# A two-helix minibinder against an iron dependent repressor

A phenylalanine in a loop of the target, with leucines on the neighboring helices, marks this site on an iron dependent repressor from Eubacteriales. There are no binding measurements here: every structure and effect is a computed prediction.

The target sequence is: MANRIALTAANIRYLLALKTLEKEGAGTRSVDIASSLGLSKPSVHNMMNTFTEMGLVSKNAYGAAFLTELGNETANRYVRYYDSVEGLLKGSFPGAGDVGSATCYLLAEMPEASLEALCRRTEAGKAE

The starting binder, 64 residues long, is: MEEEEEERELFRRIARAVVKVLKNVFGLSEDDVDNLIKFVYELLGDDGDTEELYEEIKKIVKEI

Modelled complex:
């Protein structure tokens, strides 16, 4: 859809980390995100503010971050995209270094329509 | 017809961006051009003019 949110590679890294770290009902604290990504707490704090402005995250009274409905829908799509692109990169460039960063950079360059088409081609091959 | 031309132009723009990312992150050289072309087609699905894409990829890899 033309109205979907455009994400940077950094946005995608953080969004996927939030999805990985989420606990049912508990939310995610900035310190946990910082530890997971090897980043400073101020950097994580700034990104969580950006996500709040984008409507992807909300915070509870204790400061824990929760994915909103939009945040969850977006994260779930990008988990599938990440898995597909990462798999292709590993197959095409075995032994290459920072595949995770390359994946996030590629996801940021591609329209979601292209990513959806890739996922459908990959899933069709598996179903047979 | 103009819609097909727009799709080819979008394909080329995305392909160039992808190649630049991979060159910078993986440190690719001219030896990787054939593999890059194959990867771009697997990633994006449609093919454009293969020879023109090949020349564009070669230029990107050589520039940096």
């Amino acid at each position: 859809m033309a109205n979907r949110i455009a994400l940077t590679a950094a946005n995608i890294r953080y969004l996927l980390a939030l999805k990985t770290l989420e606990k049912e009902g508990a939310g995610t604290r900035s310190v946990d995100i910082a530890s997971s990504l090897g980043l400073s707490k101020p950097s994580v704090h700034n990104m969580m503010n950006t996500f709040t402005e984008m409507g992807l995250v909300s915070k509870n009274a204790y400061g824990a971050a929760f994915l909103t409905e939009l945040g969850n829908e977006t994260a779930n799509r990008y988990v599938r995209y990440y898995d597909s692109v990462e798999g292709l990169l590993k197959g095409s460039f075995p032994g290459a270094g920072d595949v995770g960063s390359a994946t996030c950079y590629l996801l940021a360059e591609m329209p979601e329509a292209s990513l959806e088409a890739l996922c459908r081609r990959t899933e069709a091959g598996k179903a047979e | 017809m103009e819609e097909e031309e727009e799709e080819r132009e979008l394909f080329r723009r995305i392909a160039r961006a992808v190649v630049k990312v991979l060159k910078n992150v993986f440190g690719l050289s001219e030896d990787d051009v054939d593999n890059l072309i194959k990867f771009v087609y697997e990633l994006l699905g449609d093919d454009g003019d293969t020879e023109e894409l090949y020349e564009e990829i070669k230029k990107i890899v050589k520039e940096i």

Binder helix 1 runs past the target's Phe93, Tyr105, Leu106 and Glu109, while helix 2 reaches Leu88, Phe93 and Arg121. Residues numbered 85 and above belong to the target, and all lower numbers below refer to the binder. Each variant is compared with the parent sequence, meaning the best design so far.

## Along the first helix

If the binder undergoes Val18Ile, Val21Pro, Leu22Ile and Leu28Phe, its complex with the target is predicted to form far less readily. Pro21 trades Tyr105 and Leu106 for Ala102, Ile22 loses Leu106, and Phe28 only grazes Phe93. Proline lacks the amide hydrogen a helix needs, which may compound these losses.

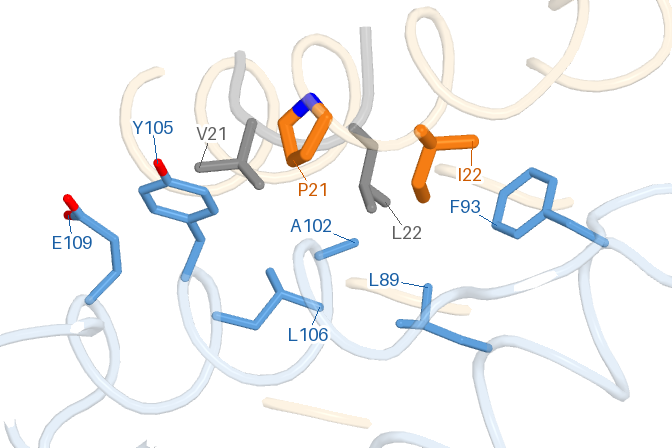
Leu22Ile and Val21Pro near the target's Phe93, Tyr105 and Leu106, with old side chains gray, new ones orange and target residues blue. These views use one predicted model apiece and draw its polar contacts as dashes; the description keeps to bonds found in a majority of the models.

When you put Ala17Lys and Leu44Gln into the binder, predicted affinity roughly holds. Lys17 keeps alanine's contact with Glu109 and adds a salt bridge, while position 44 stays peripheral. An exposed charge pair may barely repay the cost of displacing water.

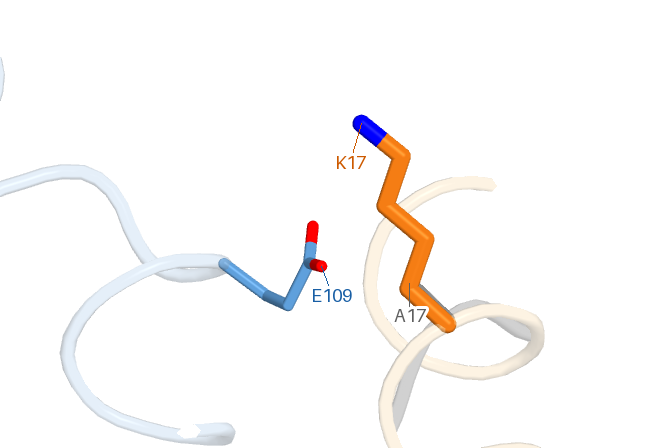
Ala17Lys beside the target's Glu109.

As far as binding goes, Val18Tyr with Val25Lys is predicted to be strongly detrimental. The valines lie against Leu106 and against Asp98, Ala102 and Tyr105, respectively. The variant cannot be placed reliably, so crowding by tyrosine and partial burial of lysine's charge are only possibilities.

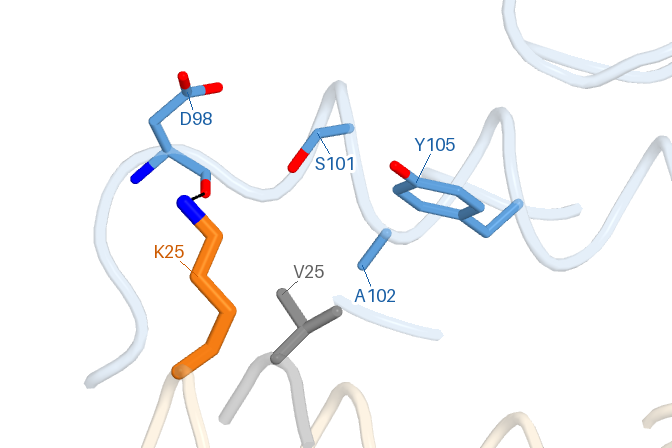
Val25Lys with the target's Asp98, Ser101, Ala102 and Tyr105.

## The central patch and its rim

Two changes are made to the binder: Asn35Glu and Phe39Ser. The predicted outcome is a large decline, with no dependable bound structure. In the parent, Asn35 hydrogen-bonds to the Ser92 backbone, and Phe39 spans Leu88, Leu89, Ser92, Phe93 and Leu106. A small, polar serine probably cannot cover that greasy surface.

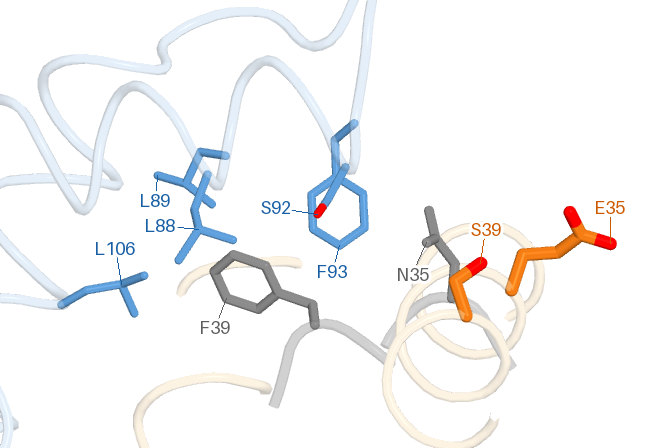
Phe39Ser and Asn35Glu, laid onto the parent's pose, near the target's Leu88, Ser92 and Phe93.

With Ile14Trp, Val18Met, Val25Trp and Gly45Gln, the complex is expected to form less readily. Trp14 leaves Pro111 for Leu106, Met110 and Leu115 and hydrogen-bonds to Ser114, while Met18 additionally reaches Leu89 and Phe93. However, Phe39 loses Leu106 and Leu43 loses Met110. The added bulk seems to displace helix 2 contacts.

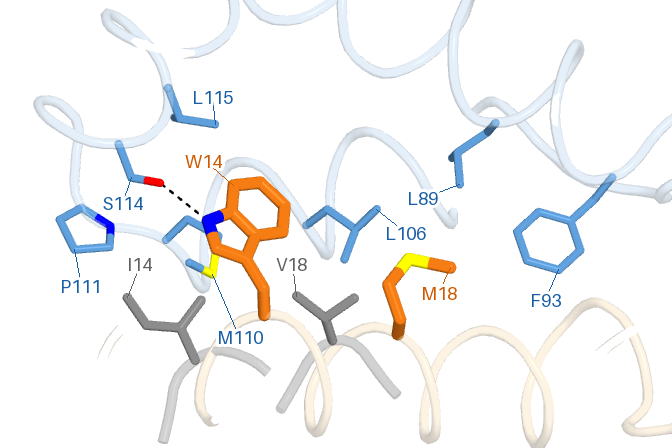
Ile14Trp and Val18Met among the target's Phe93, Leu106, Met110 and Ser114.

Put in Leu28Phe, Phe39Gln, Leu43Val and Leu44Tyr, and predicted affinity falls sharply, leaving the binder's placement uncertain. Polar glutamine replaces the central ring, and the shorter valine may not reach Leu88 and Met110 as Leu43 does.

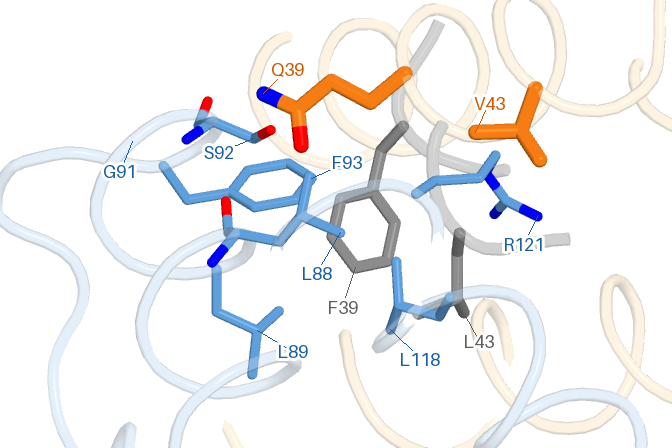
Phe39Gln and Leu43Val, laid onto the parent's pose, near the target's Leu88, Phe93 and Arg121.

For binding, the set Leu22Gln, Phe39Lys, Glu42Lys and Gly45Ala is computed to be highly detrimental. No trustworthy arrangement emerges. Leu22 and Phe39 both cover Leu89, Phe93 and Leu106 in the parent, so the likely problem is polar groups facing carbon surfaces that offer them few partners.

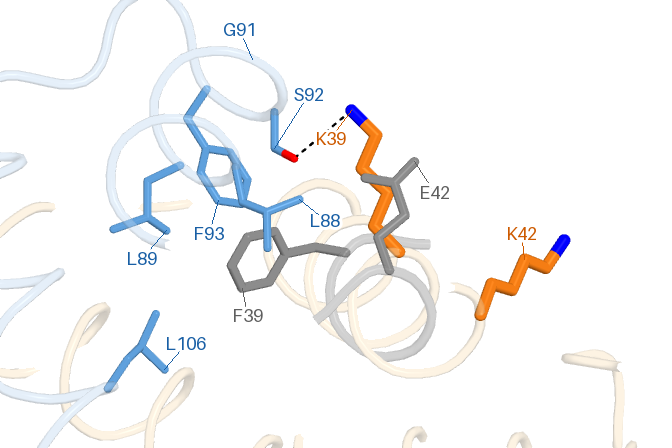
Phe39Lys and Glu42Lys near the target's Leu88, Ser92 and Phe93.

The next replacements are Ala17Ser, Val21Leu, Leu28Ala and Gly45Asp, and the predicted outcome is a decline. Ser17 adds a hydrogen bond to Glu109, and Leu21 keeps valine's partners, Tyr105 and Leu106. Ala28 no longer reaches Phe93, a plausible cost, though not an isolated one.

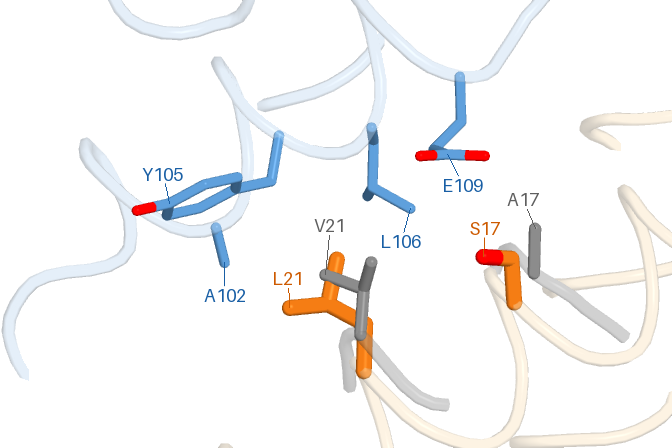
Val21Leu and Ala17Ser with the target's Tyr105, Leu106 and Glu109.

If the binder undergoes Leu10Tyr and Ala17Ile, the modelled complex forms less readily. Unlike leucine, Tyr10 meets Pro111 and hydrogen-bonds to Ser114, and Ile17 stays against Glu109. These contacts do not explain the result.

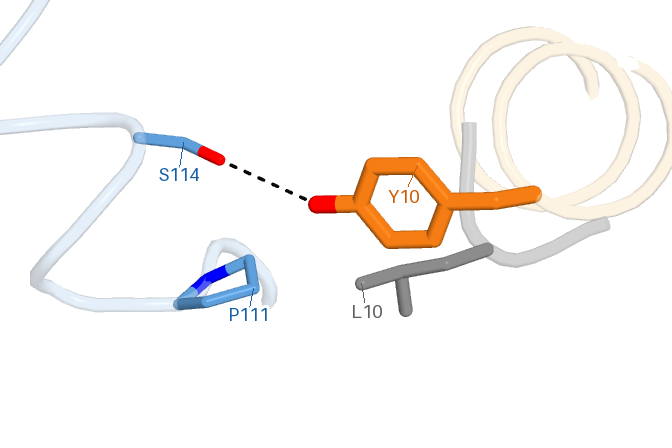
Leu10Tyr beside the target's Pro111 and Ser114.

When you introduce Leu22Lys, Phe26Met, Phe39Leu and Leu43Trp, predicted affinity drops steeply, and the bound position becomes unreliable. Both binder rings that touch Leu89 and Phe93 are gone, and a charge replaces the leucine that shares those partners. Any of these could be responsible, as could tryptophan's bulk.

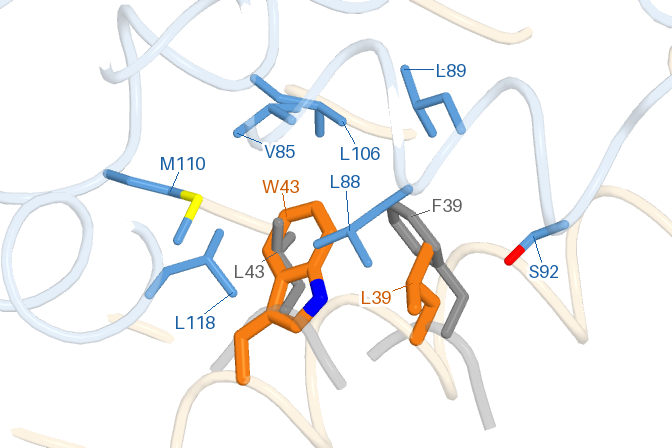
Leu43Trp and Phe39Leu near the target's Leu88, Leu106 and Met110.

## The surface around Tyr105 and Glu109

As far as binding goes, Ile14Arg, Ala17Leu, Val25Met and Glu42Lys together are predicted to be about neutral. Arg14 retains Pro111, Leu17 only brushes Glu109, and Met25 keeps Ala102 and Tyr105 while swapping Asp98 for Ser101. Lys42 preserves the Leu88 contact and the hydrogen bond to Arg121. That bond uses the binder's backbone, which may be why reversing the charge is tolerated.

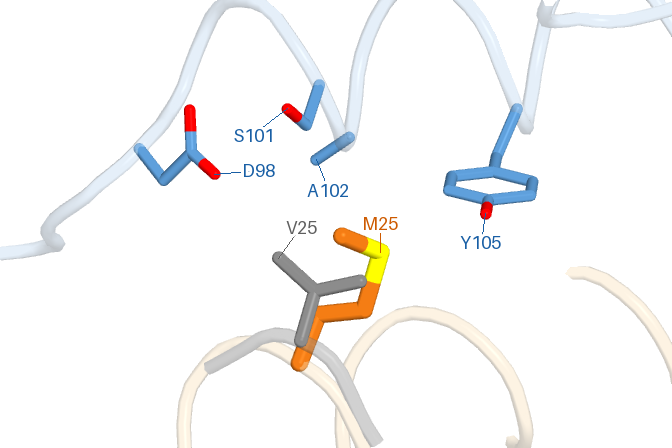
Val25Met with the target's Asp98, Ser101, Ala102 and Tyr105.

The binder now receives Lys20Arg and Val21Ile, and the predicted outcome is an improvement. Position 20 has no lasting target contact before or after. Ile21 keeps Tyr105 and Leu106 and extends to Glu109, so its extra methyl group may improve the fit, although the two replacements are not separated. Both are carried into the new parent sequence.

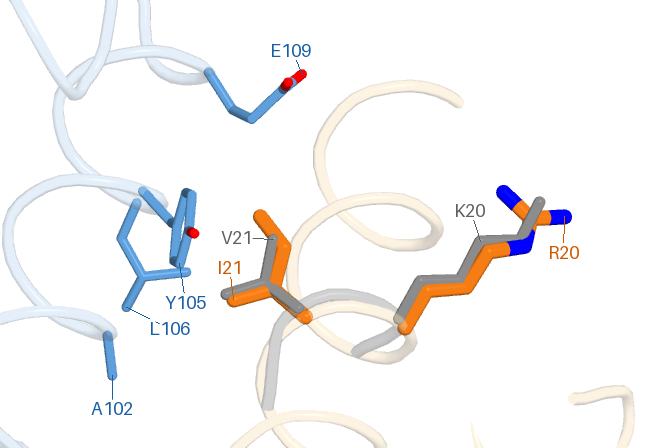
Val21Ile and Lys20Arg near the target's Tyr105, Leu106 and Glu109.

With Val18Thr, Ile21Gly, Leu22Ile and Leu36Gln, the complex is expected to form much less readily. Thr18 hardly meets Leu106, Gly21 gives up nearly all of isoleucine's contact, and Ile22 loses Leu89. A new salt bridge from Arg13 to Glu109 apparently cannot offset the missing nonpolar surface.

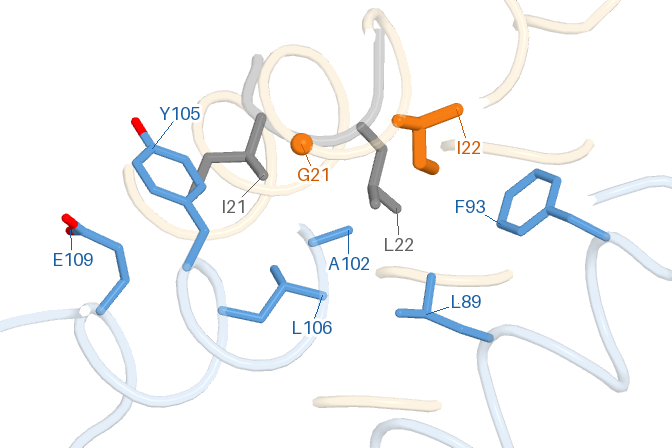
Leu22Ile and Ile21Gly with the target's Leu89, Phe93, Tyr105 and Leu106.

## The second helix and the loop around Phe93

Put Ile14Val, Asn35Gly, Leu43Tyr and Asp46Gln into the binder, and predicted affinity falls a long way. Val14 loses Pro111. Tyr43 keeps Leu88 and Met110 and adds Leu118, but its backbone hydrogen bond to Arg121 disappears. The larger ring may shift the end of helix 2, and glycine may loosen that helix.

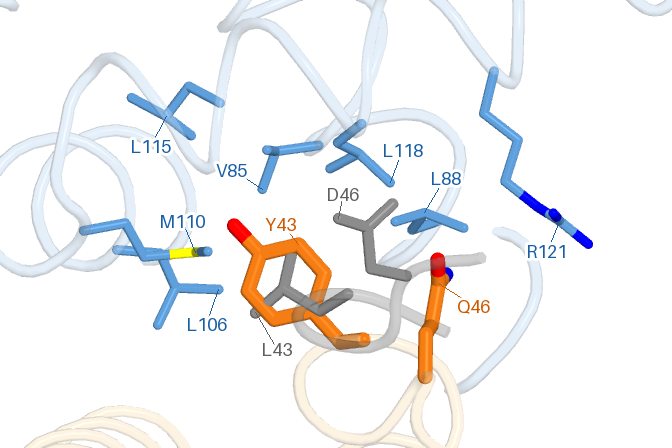
Leu43Tyr and Asp46Gln near the target's Leu88, Met110, Leu118 and Arg121.

For binding, the set Glu2Ser, Val33Ala, Lys38His and Val40Ile is predicted to be beneficial. None of these positions steadily touches the target before or after, and Leu36 even loses its contact with Phe93. The contacts offer no explanation, though an effect on the binder's own fold is possible. All four join the parent sequence.

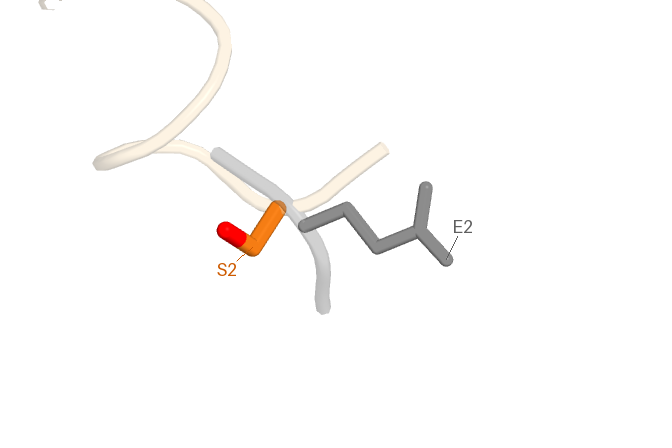
Glu2Ser, with no target residue close enough to be drawn.

Four changes are made: Ile14Arg, Ala17Pro, Phe26Met and Leu36Arg. The computed outcome for binding is a large decline. Arg14 loses Pro111 this time, and Leu22 parts from Leu89. Met26 retains most of phenylalanine's partners but not Ala96, while Arg36 leans against Phe93. Since Ile14Arg is tolerated in an earlier combination, the mid-helix proline and the lost ring are likelier causes.

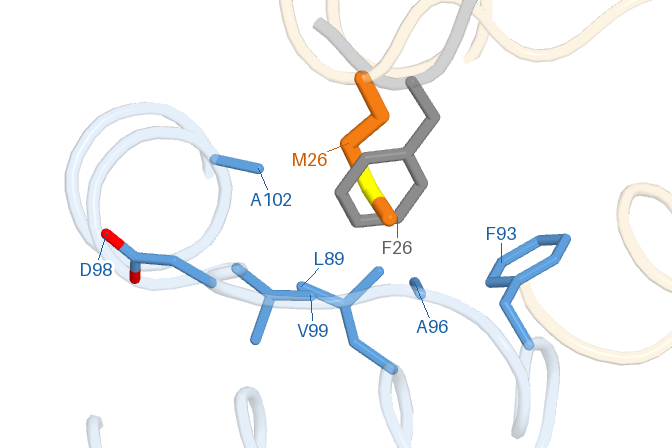
Phe26Met among the target's Leu89, Phe93, Ala96, Val99 and Ala102.

If the binder undergoes Leu28Ala and Asp46Tyr, its complex is predicted to form less readily. Ala28 again falls short of Phe93, and position 46 stays clear of the target. Arg20 gains a salt bridge to Glu109 and Leu36 regains Phe93, but the parent's backbone hydrogen bond from Gly45 to Arg121 is lost. Both variants carrying Ala28 fare worse, suggesting that leucine's reach matters.

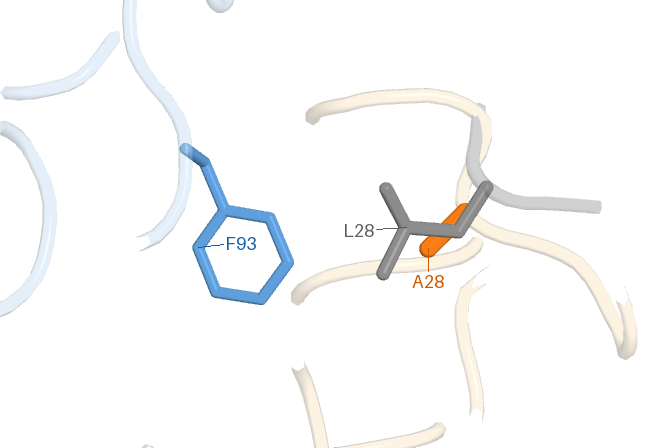
Leu28Ala beside the target's Phe93.

When you put in Leu10Tyr, Ala17Ile, Leu22Ala and Phe26Ile, predicted affinity falls sharply. Tyr10 meets Pro111 and Ile17 stays by Glu109. Ala22 abandons Leu89 and Phe93, and Ile26 keeps only Ala96, losing Leu89, Phe93, Val99 and Ala102. The first two replacements cause a milder decline in an earlier parent, so stripping this hydrophobic cluster probably deepens the loss.

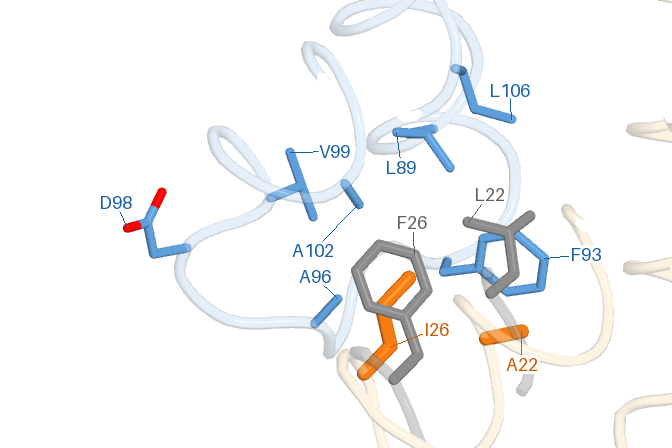
Phe26Ile and Leu22Ala with the target's Leu89, Phe93, Ala96, Val99 and Ala102.

## The whole interface

The best design overall carries Glu2Ser, Lys20Arg, Val21Ile, Val33Ala, Lys38His and Val40Ile. It is predicted to bind far better than the starting binder, and its interface is modelled with confidence.

Its sequence is: MSEEEEERELFRRIARAVVRILKNVFGLSEDDADNLIHFIYELLGDDGDTEELYEEIKKIVKEI

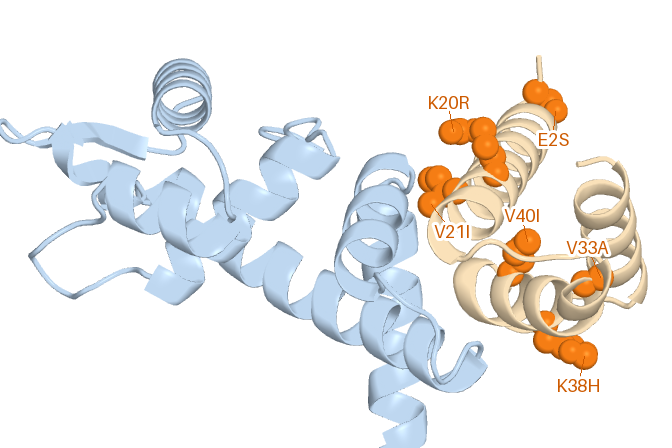
The final complex, with the target pale blue, the binder pale orange and side chains that differ from the start as orange spheres.

The predictions favor a hydrophobic center: binder Leu22, Phe26 and Phe39 against the target's Leu89 and Phe93, with Leu28 also reaching Phe93. They favor modest branched side chains along the neighboring helix, with Val18 at Leu106 and Ile21 across Tyr105 and Leu106. On helix 2, they favor Leu43 against Leu88 and Met110, with the nearby backbone placed to hydrogen-bond to Arg121. These preferences are inferred from combined replacements, as no variant changes one position alone.

Positions 14, 17, 25 and 42 appear more flexible, accepting some substitutes, such as methionine at 25 or lysine at 42. The predictions weigh against polar or smaller residues in the center, proline or glycine within the helices, and bulky rings that add rim contacts at the expense of existing ones.